Side-chain replacements in a minibinder against glutaredoxin

The target is glutaredoxin from Bacillales.

Target sequence: MAEVNVILWSREGCQACRQTKAYLKEKGYAYSNIDVEGKDFLRDVLELKYGIRHVPVIEIGRDGVYEAVLDGDPNRIEALLAGYRTEGKPAGV

Starting binder sequence: SEAEHIARSVTDVAARALRKEKGGKKVSEKEVEEFFVRRFPSADDEMKALFKSVAKSVVARHNN

Predicted starting complex, target first:
């Protein structure tokens, strides 16, 4: 069945991005990376969606419906993931 | 894929913004496509094609 997706928007030379990647790796959360380095249109996308142009941005969701963590707060990441675990998570709890 | 996620995300936001601009009326694939071209003039041909490929399903979702 479909699982929750974690998408990280990041760039090179970003300490907060490195910290976020380390957190996700430490927790064992698989994620997809969108590298915004040198790609102005990707920053335009973030601005259109969330009103900000900075990274890191973590999107958590599935089936095209995502919520974002805009400040890299691990508590927010955990809260969103917990919502998906409760909302009919596949076997393996 | 990341590219599909970006395309779907932008198209979804575009459809939502256009519907709001039109007072909740239905939007067309063409309107969404024109919004994309206007907003992201530097997008490459691959990204433009991907936006076009997702536009139909995204617009249908918003018009219902």
């Amino acid at each position: 069945m479909a699982e929750v997706n974690v998408i990280l928007w990041s760039r090179e030379g970003c300490q907060a991005c490195r910290q976020t990647k380390a957190y996700l790796k430490e927790k064992g959360y698989a994620y997809s990376n969108i590298d915004v380095e040198g790609k102005d249109f990707l920053r335009d996308v973030l601005e259109l969606k969330y009103g900000i142009r900075h990274v890191p941005v973590i999107e958590i969701g599935r089936d095209g419906v995502y919520e974002a963590v805009l400040d890299g707060d691990p508590n927010r990441i955990e809260a969103l993931l917990a919502g998906y675990r409760t909302e009919g998570k596949p076997a393996g709890v | 894929s990341e590219a599909e996620h970006i395309a779907r995300s932008v198209t979804d936001v575009a459809a939502r913004a256009l519907r709001k601009e039109k007072g909740g009326k239905k939007v067309s694939e063409k309107e969404v496509e024109e919004f994309f071209v206007r907003r992201f003039p530097s997008a490459d041909d691959e990204m433009k094609a991907l936006f076009k490929s997702v536009a139909k399903s995204v617009v249908a979702r918003h018009n219902n």

All structures and binding outcomes described here are computed predictions, not measurements.

The first step is I6M/R39L/F40M, following which the target is predicted to be bound far worse than by the starting design. At the start, binder I6 in helix 1 rests against target I34 and L42, R39 in helix 2 forms a salt bridge with target D44, and the loop residue F40 lies across target F41, D44, V45 and L48. The variant cannot be placed reliably on the target, and no single replacement can be blamed. The starting sequence remains the working design.

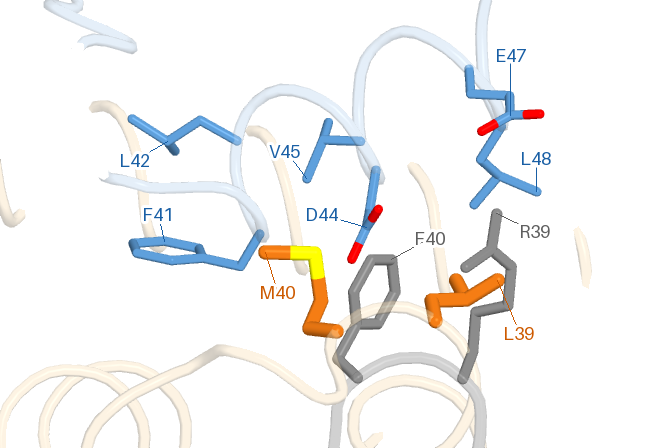
F40M and R39L near target F41, D44, V45 and L48, with old side chains in gray, new ones in orange and target residues in blue. Only one of the repeated predictions is pictured each time, with dashes for its possible hydrogen bonds; a bond that most other predictions lack is treated as absent in the text.

With V13N/F35W/F40N, predicted affinity is diminished. Binder V13 in helix 1 originally meets target L48, which F35 in helix 2 only grazes. The variant has no dependable binding geometry. Polar asparagines at 13 and 40 plausibly suit this largely hydrophobic surface poorly, though the bulky tryptophan may also contribute. The replacements are dropped.

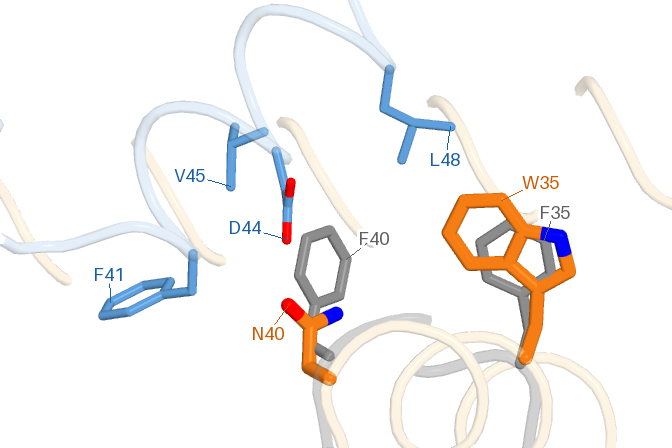
F40N and F35W near target F41, D44, V45 and L48, with the variant laid onto the earlier design's pose.

On making S9Q in helix 1, predicted binding stays about where it was. Glutamine, like serine, lies against target K49 and hydrogen bonds to it, so either neutral polar side chain seems to serve. Binder F40 loses contact with target D44 and V45 at no evident cost. The working design keeps S9.

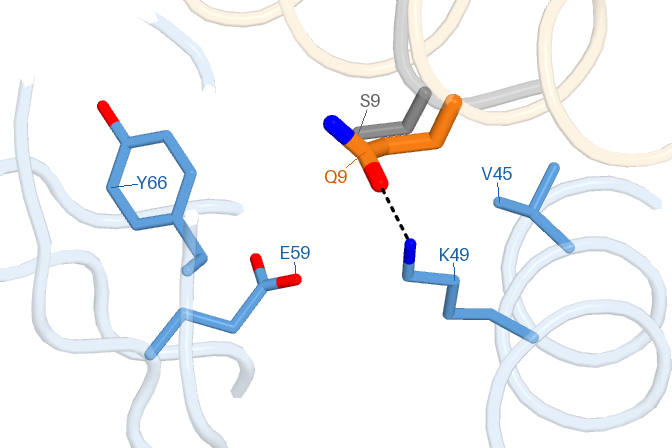
S9Q with target V45, K49, E59 and Y66.

Carrying E2L/A3K, the binder is predicted to interact more strongly with the target than the working design does. Near the start of helix 1, E2 reaches only target I34, whereas L2 covers I7, S32 and I34 on the target's strands. Position 3 makes no lasting contact as either residue. Elsewhere, binder R8 gains target G64 and binder V10 loses target V45. Leucine's nonpolar packing is the likelier cause, although this step cannot separate the pair. Both enter the working design.

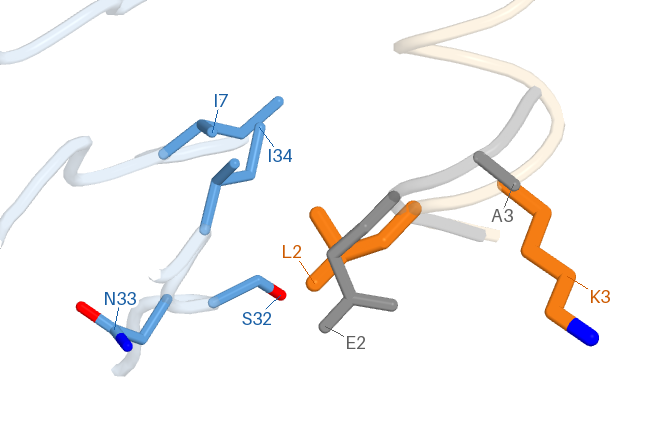
E2L and A3K with target I7, S32, N33 and I34.

Following I6V/R39N/M47L, the target is expected to be bound worse than by the working design. The shorter V6 keeps target L42 but gives up I34. Binder R39, which in the working design now leans on target L48, becomes an asparagine with no stable partner, while L47 in helix 3 meets target F41 as methionine does. Reduced packing at 6 and 39 is a reasonable explanation, and the set is discarded.

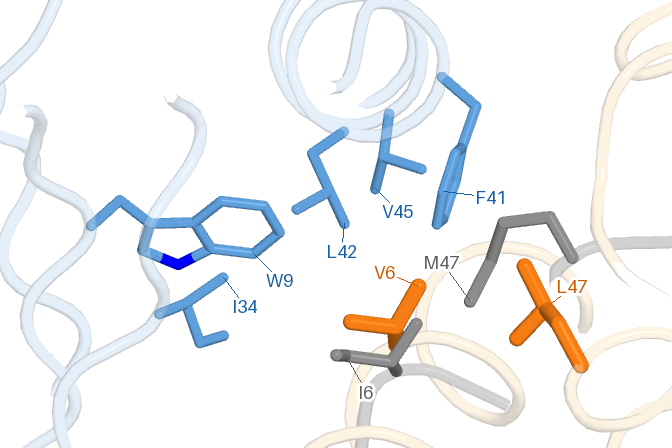
I6V and M47L with target W9, I34, F41 and L42.

With R8V in helix 1, predicted affinity is essentially retained. Valine loses the arginine's contact with target G64, while binder I6 gains target W9, F41 and V45. Either the G64 contact matters little or the added packing offsets its loss. R8 stays.

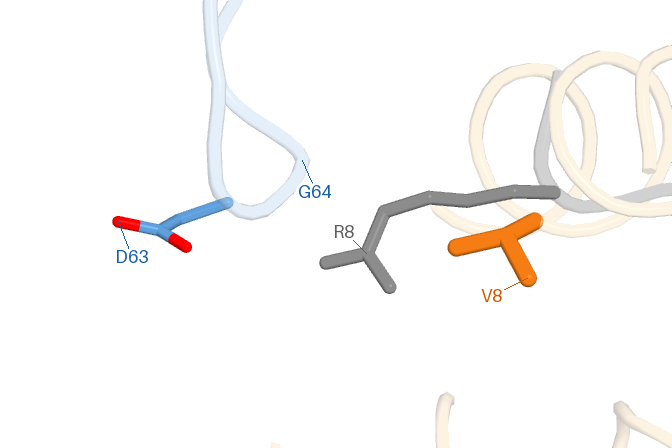
R8V with target D63 and G64.

On making H5K, predicted binding goes down. Binder H5, in helix 1, fits against target I7 and Y66 and hydrogen bonds to target E59. Lysine merely brushes target N5 and Y66 and, despite its positive charge, does not pair with E59. The compact histidine ring appears to combine packing and hydrogen bonding in a way the flexible chain does not, and H5 is kept.

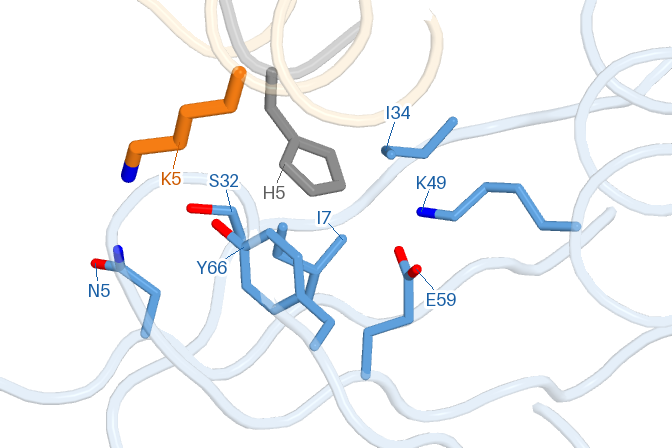
H5K with target N5, I7, E59 and Y66.

Carrying M47W, the binder forms a modelled interaction that roughly matches that of the working design. Both side chains sit on target F41, and the larger ring finds no additional partner, which may be why its bulk brings no benefit. M47 remains.

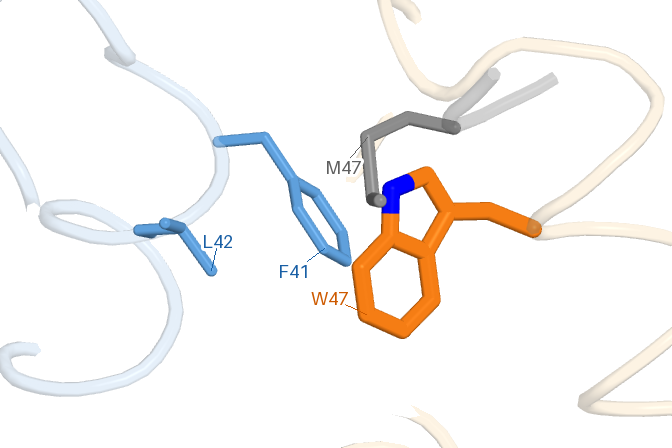
M47W with target F41 and L42.

Following L2E, the target is predicted to be bound less well than by the working design. Glutamate again touches only target I34, forfeiting I7 and S32. Because binder K3 stays in place, this step isolates position 2 and supports the inference that this patch of strand prefers a hydrophobic side chain to a charged one. L2 is retained.

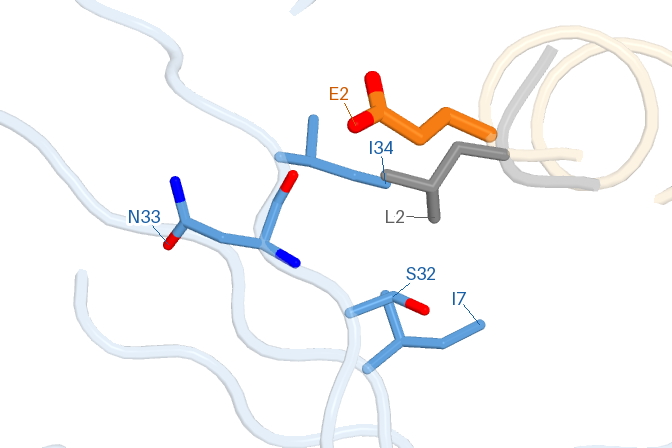
L2E with target I7, S32, N33 and I34.

With R16K/R39K/E46M, computed affinity is about unchanged. In helix 1, K16 loses the arginine's hydrogen bond to the backbone of target L48, and binder K39 only skims that leucine. Position 46 in helix 3 has no regular contact before or after. The two arginine contacts seem dispensable in this setting, but the replacements are not adopted.

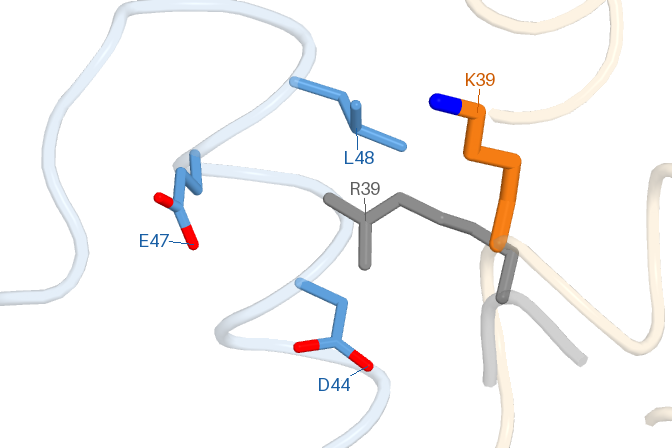
R39K with target D44, E47 and L48.

On making I6M alone, predicted binding goes up. The longer, flexible methionine keeps target I34 and L42 and also reaches W9, an aromatic partner well suited to a sulfur-containing side chain. Binder R39 now forms salt bridges with target D44 and E47, and the binder's own D44 meets target F41, so the benefit may be partly indirect. M6 joins the working design. In hindsight, the loss in the first step more probably comes from R39L or F40M.

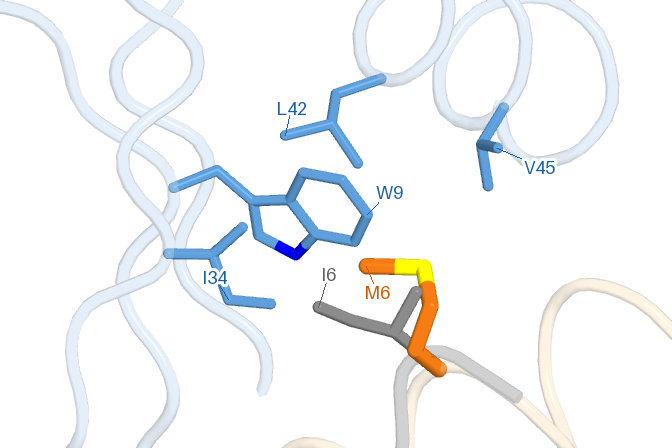
I6M with target W9, I34, L42 and V45.

Carrying L2S/S9E/F40E, the binder forms a predicted interaction far weaker than that of the working design, and it shifts on the target. S2 hardly reaches target S32. E9 makes a salt bridge with target K49 but also lies near the like charge of target E59. Binder E40 gives up target D44, V45 and L48, instead touching target F41 and hydrogen bonding to the backbone of target D40. The new polar bonds apparently cannot repay the lost hydrophobic packing and possible repulsion. None of the three is kept.

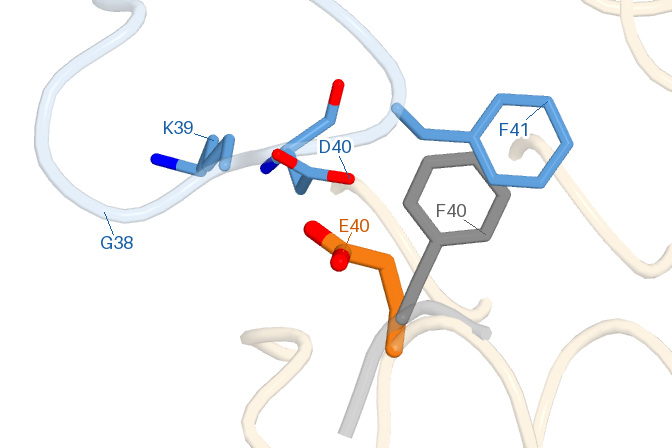
F40E near target G38, K39, D40 and F41, with the old binder laid onto the new pose.

Following M6I/A17L/F36L, the target is expected to be bound better than by the working design. I6 holds target W9 and I34 and exchanges L42 for F41 and V45, while binder V10 gains target V45, L48 and K49. L17 in helix 1 only grazes target L48, and position 36 in helix 2 has no persistent contact either way. Since methionine outranks isoleucine when tested alone, the two leucines may be adjusting how the helices sit, though neither is isolated. All three are carried forward.

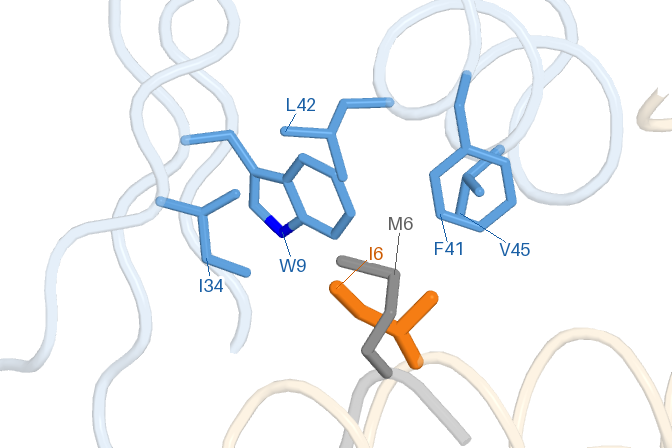
M6I with target W9, I34, F41, L42 and V45.

With A43S, predicted affinity is greatly diminished. The methyl group of A43, in the binder's loop, rests on target F41, which serine scarcely touches. Binder I6 also loses target W9 and V45, and binder V10 loses V45. A hydroxyl group seems poorly tolerated beside this aromatic ring, with effects extending to helix 1. A43 is kept.

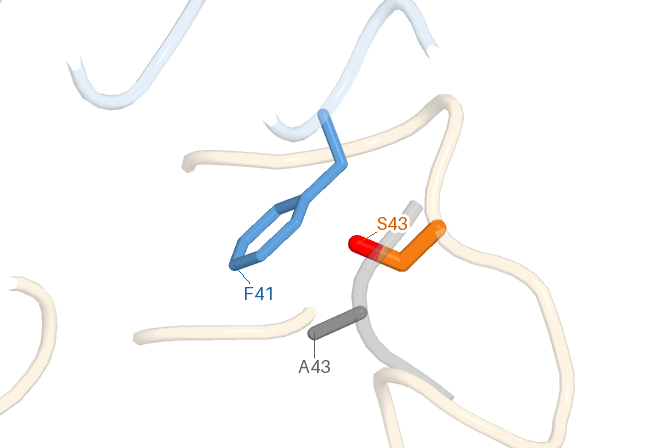
A43S with target F41.

On making V10W in helix 1, predicted binding goes down sharply. Valine fits against target V45, L48 and K49. Tryptophan spreads over target F41, D44, V45 and L48 and hydrogen bonds to the F41 backbone, but binder L2 loses target I7, and binder I6 loses target W9 and V45. The large ring probably makes its contacts at the expense of the rest of the helix. V10 stays.

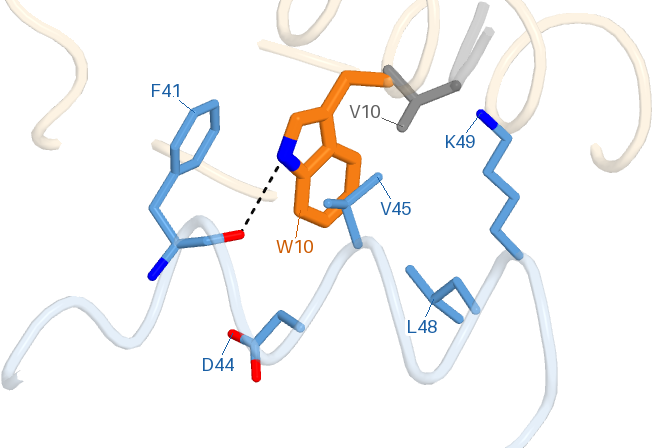
V10W with target F41, D44, V45, L48 and K49.

Carrying R19K/E29K/V37L, the binder is predicted to interact more weakly than the working design does. Position 19 in helix 1 and positions 29 and 37 in helix 2 have no sustained contact with the target before or after. Packing changes elsewhere, with binder I6 and V10 both leaving target V45, but direct contacts do not explain the result. The set is dropped.

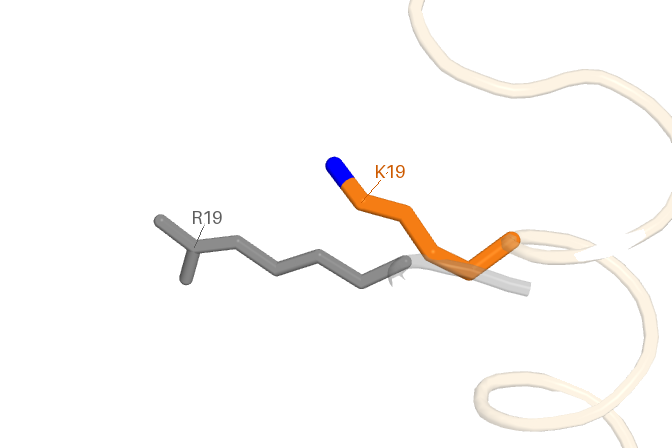
R19K, with no target residue close enough to be drawn.

Following I6M/A43V, the target is predicted to be bound far worse than by the working design. M6 keeps target W9 and I34 but trades F41 and V45 for L42, and binder V10 loses target K49. V43 still touches target F41. Given the sensitivity of position 43 to serine, branched valine may fit badly there, although methionine may also suit this background less well than the earlier one. Neither is adopted.

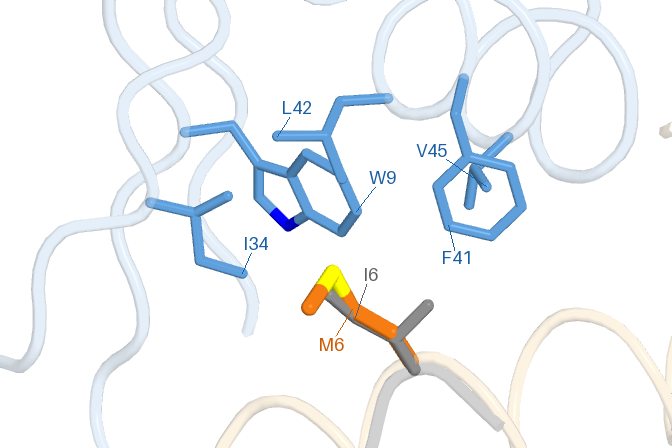
I6M with target W9, I34, F41, L42 and V45.

With F35M/F40D/A43I, predicted affinity is much diminished, and the binder moves on the target. F35 and A43 in the working design contact target L48 and F41 respectively, whereas neither replacement holds a partner. Binder D40 meets target D40 and F41, hydrogen bonding to the latter's backbone, but no longer covers target D44, V45 and L48. Loss of hydrophobic coverage is the likely cause, though it cannot be assigned to one position. The variant is set aside.

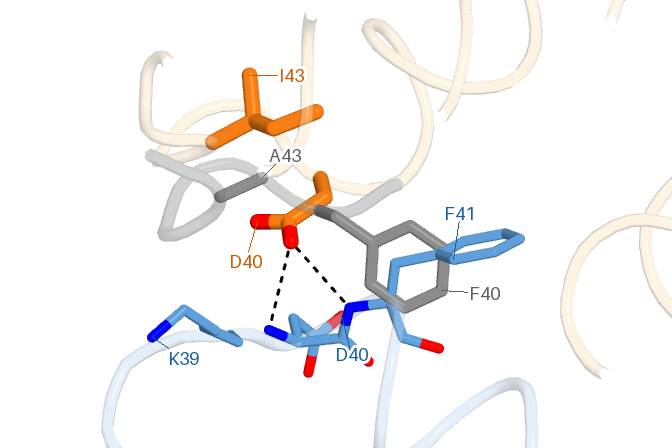
F40D and A43I near target K39, D40 and F41, with the old binder laid onto the new pose.

The best design overall is the one produced by M6I/A17L/F36L. It differs from the start by E2L/A3K/A17L/F36L, has a confidently modelled interface and is predicted to bind far better.

Final binder sequence: SLKEHIARSVTDVAARLLRKEKGGKKVSEKEVEEFLVRRFPSADDEMKALFKSVAKSVVARHNN

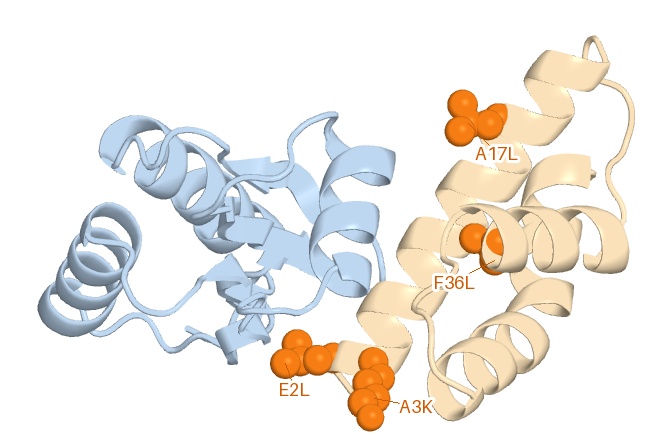
The whole final complex, with the target in pale blue, the binder in pale orange and side chains that differ from the start as orange spheres.

The predictions favor a binder that covers two largely hydrophobic areas of this target, the strand residues I7, W9 and I34 and the helical residues F41, V45 and L48. Along binder helix 1, this means leucine at 2, isoleucine or methionine at 6 depending on the background, and compact nonpolar residues such as valine at 10 and probably 13. Histidine at 5 and serine or glutamine at 9 supply hydrogen bonds to target E59 and K49, respectively.

Beyond that helix, the predictions favor alanine at 43 and accept methionine or tryptophan at 47, all against target F41, which binder S42 and F51 also touch. Binder F35 and F40 cover target L48, and binder R39 pairs with target E47. Every variant lacking F40 fares worse, although each carries other replacements too. The changes to avoid are glutamate at 2, lysine at 5, a bulky ring at 10, serine and probably larger residues at 43, and probably any polar or acidic substitute for F40.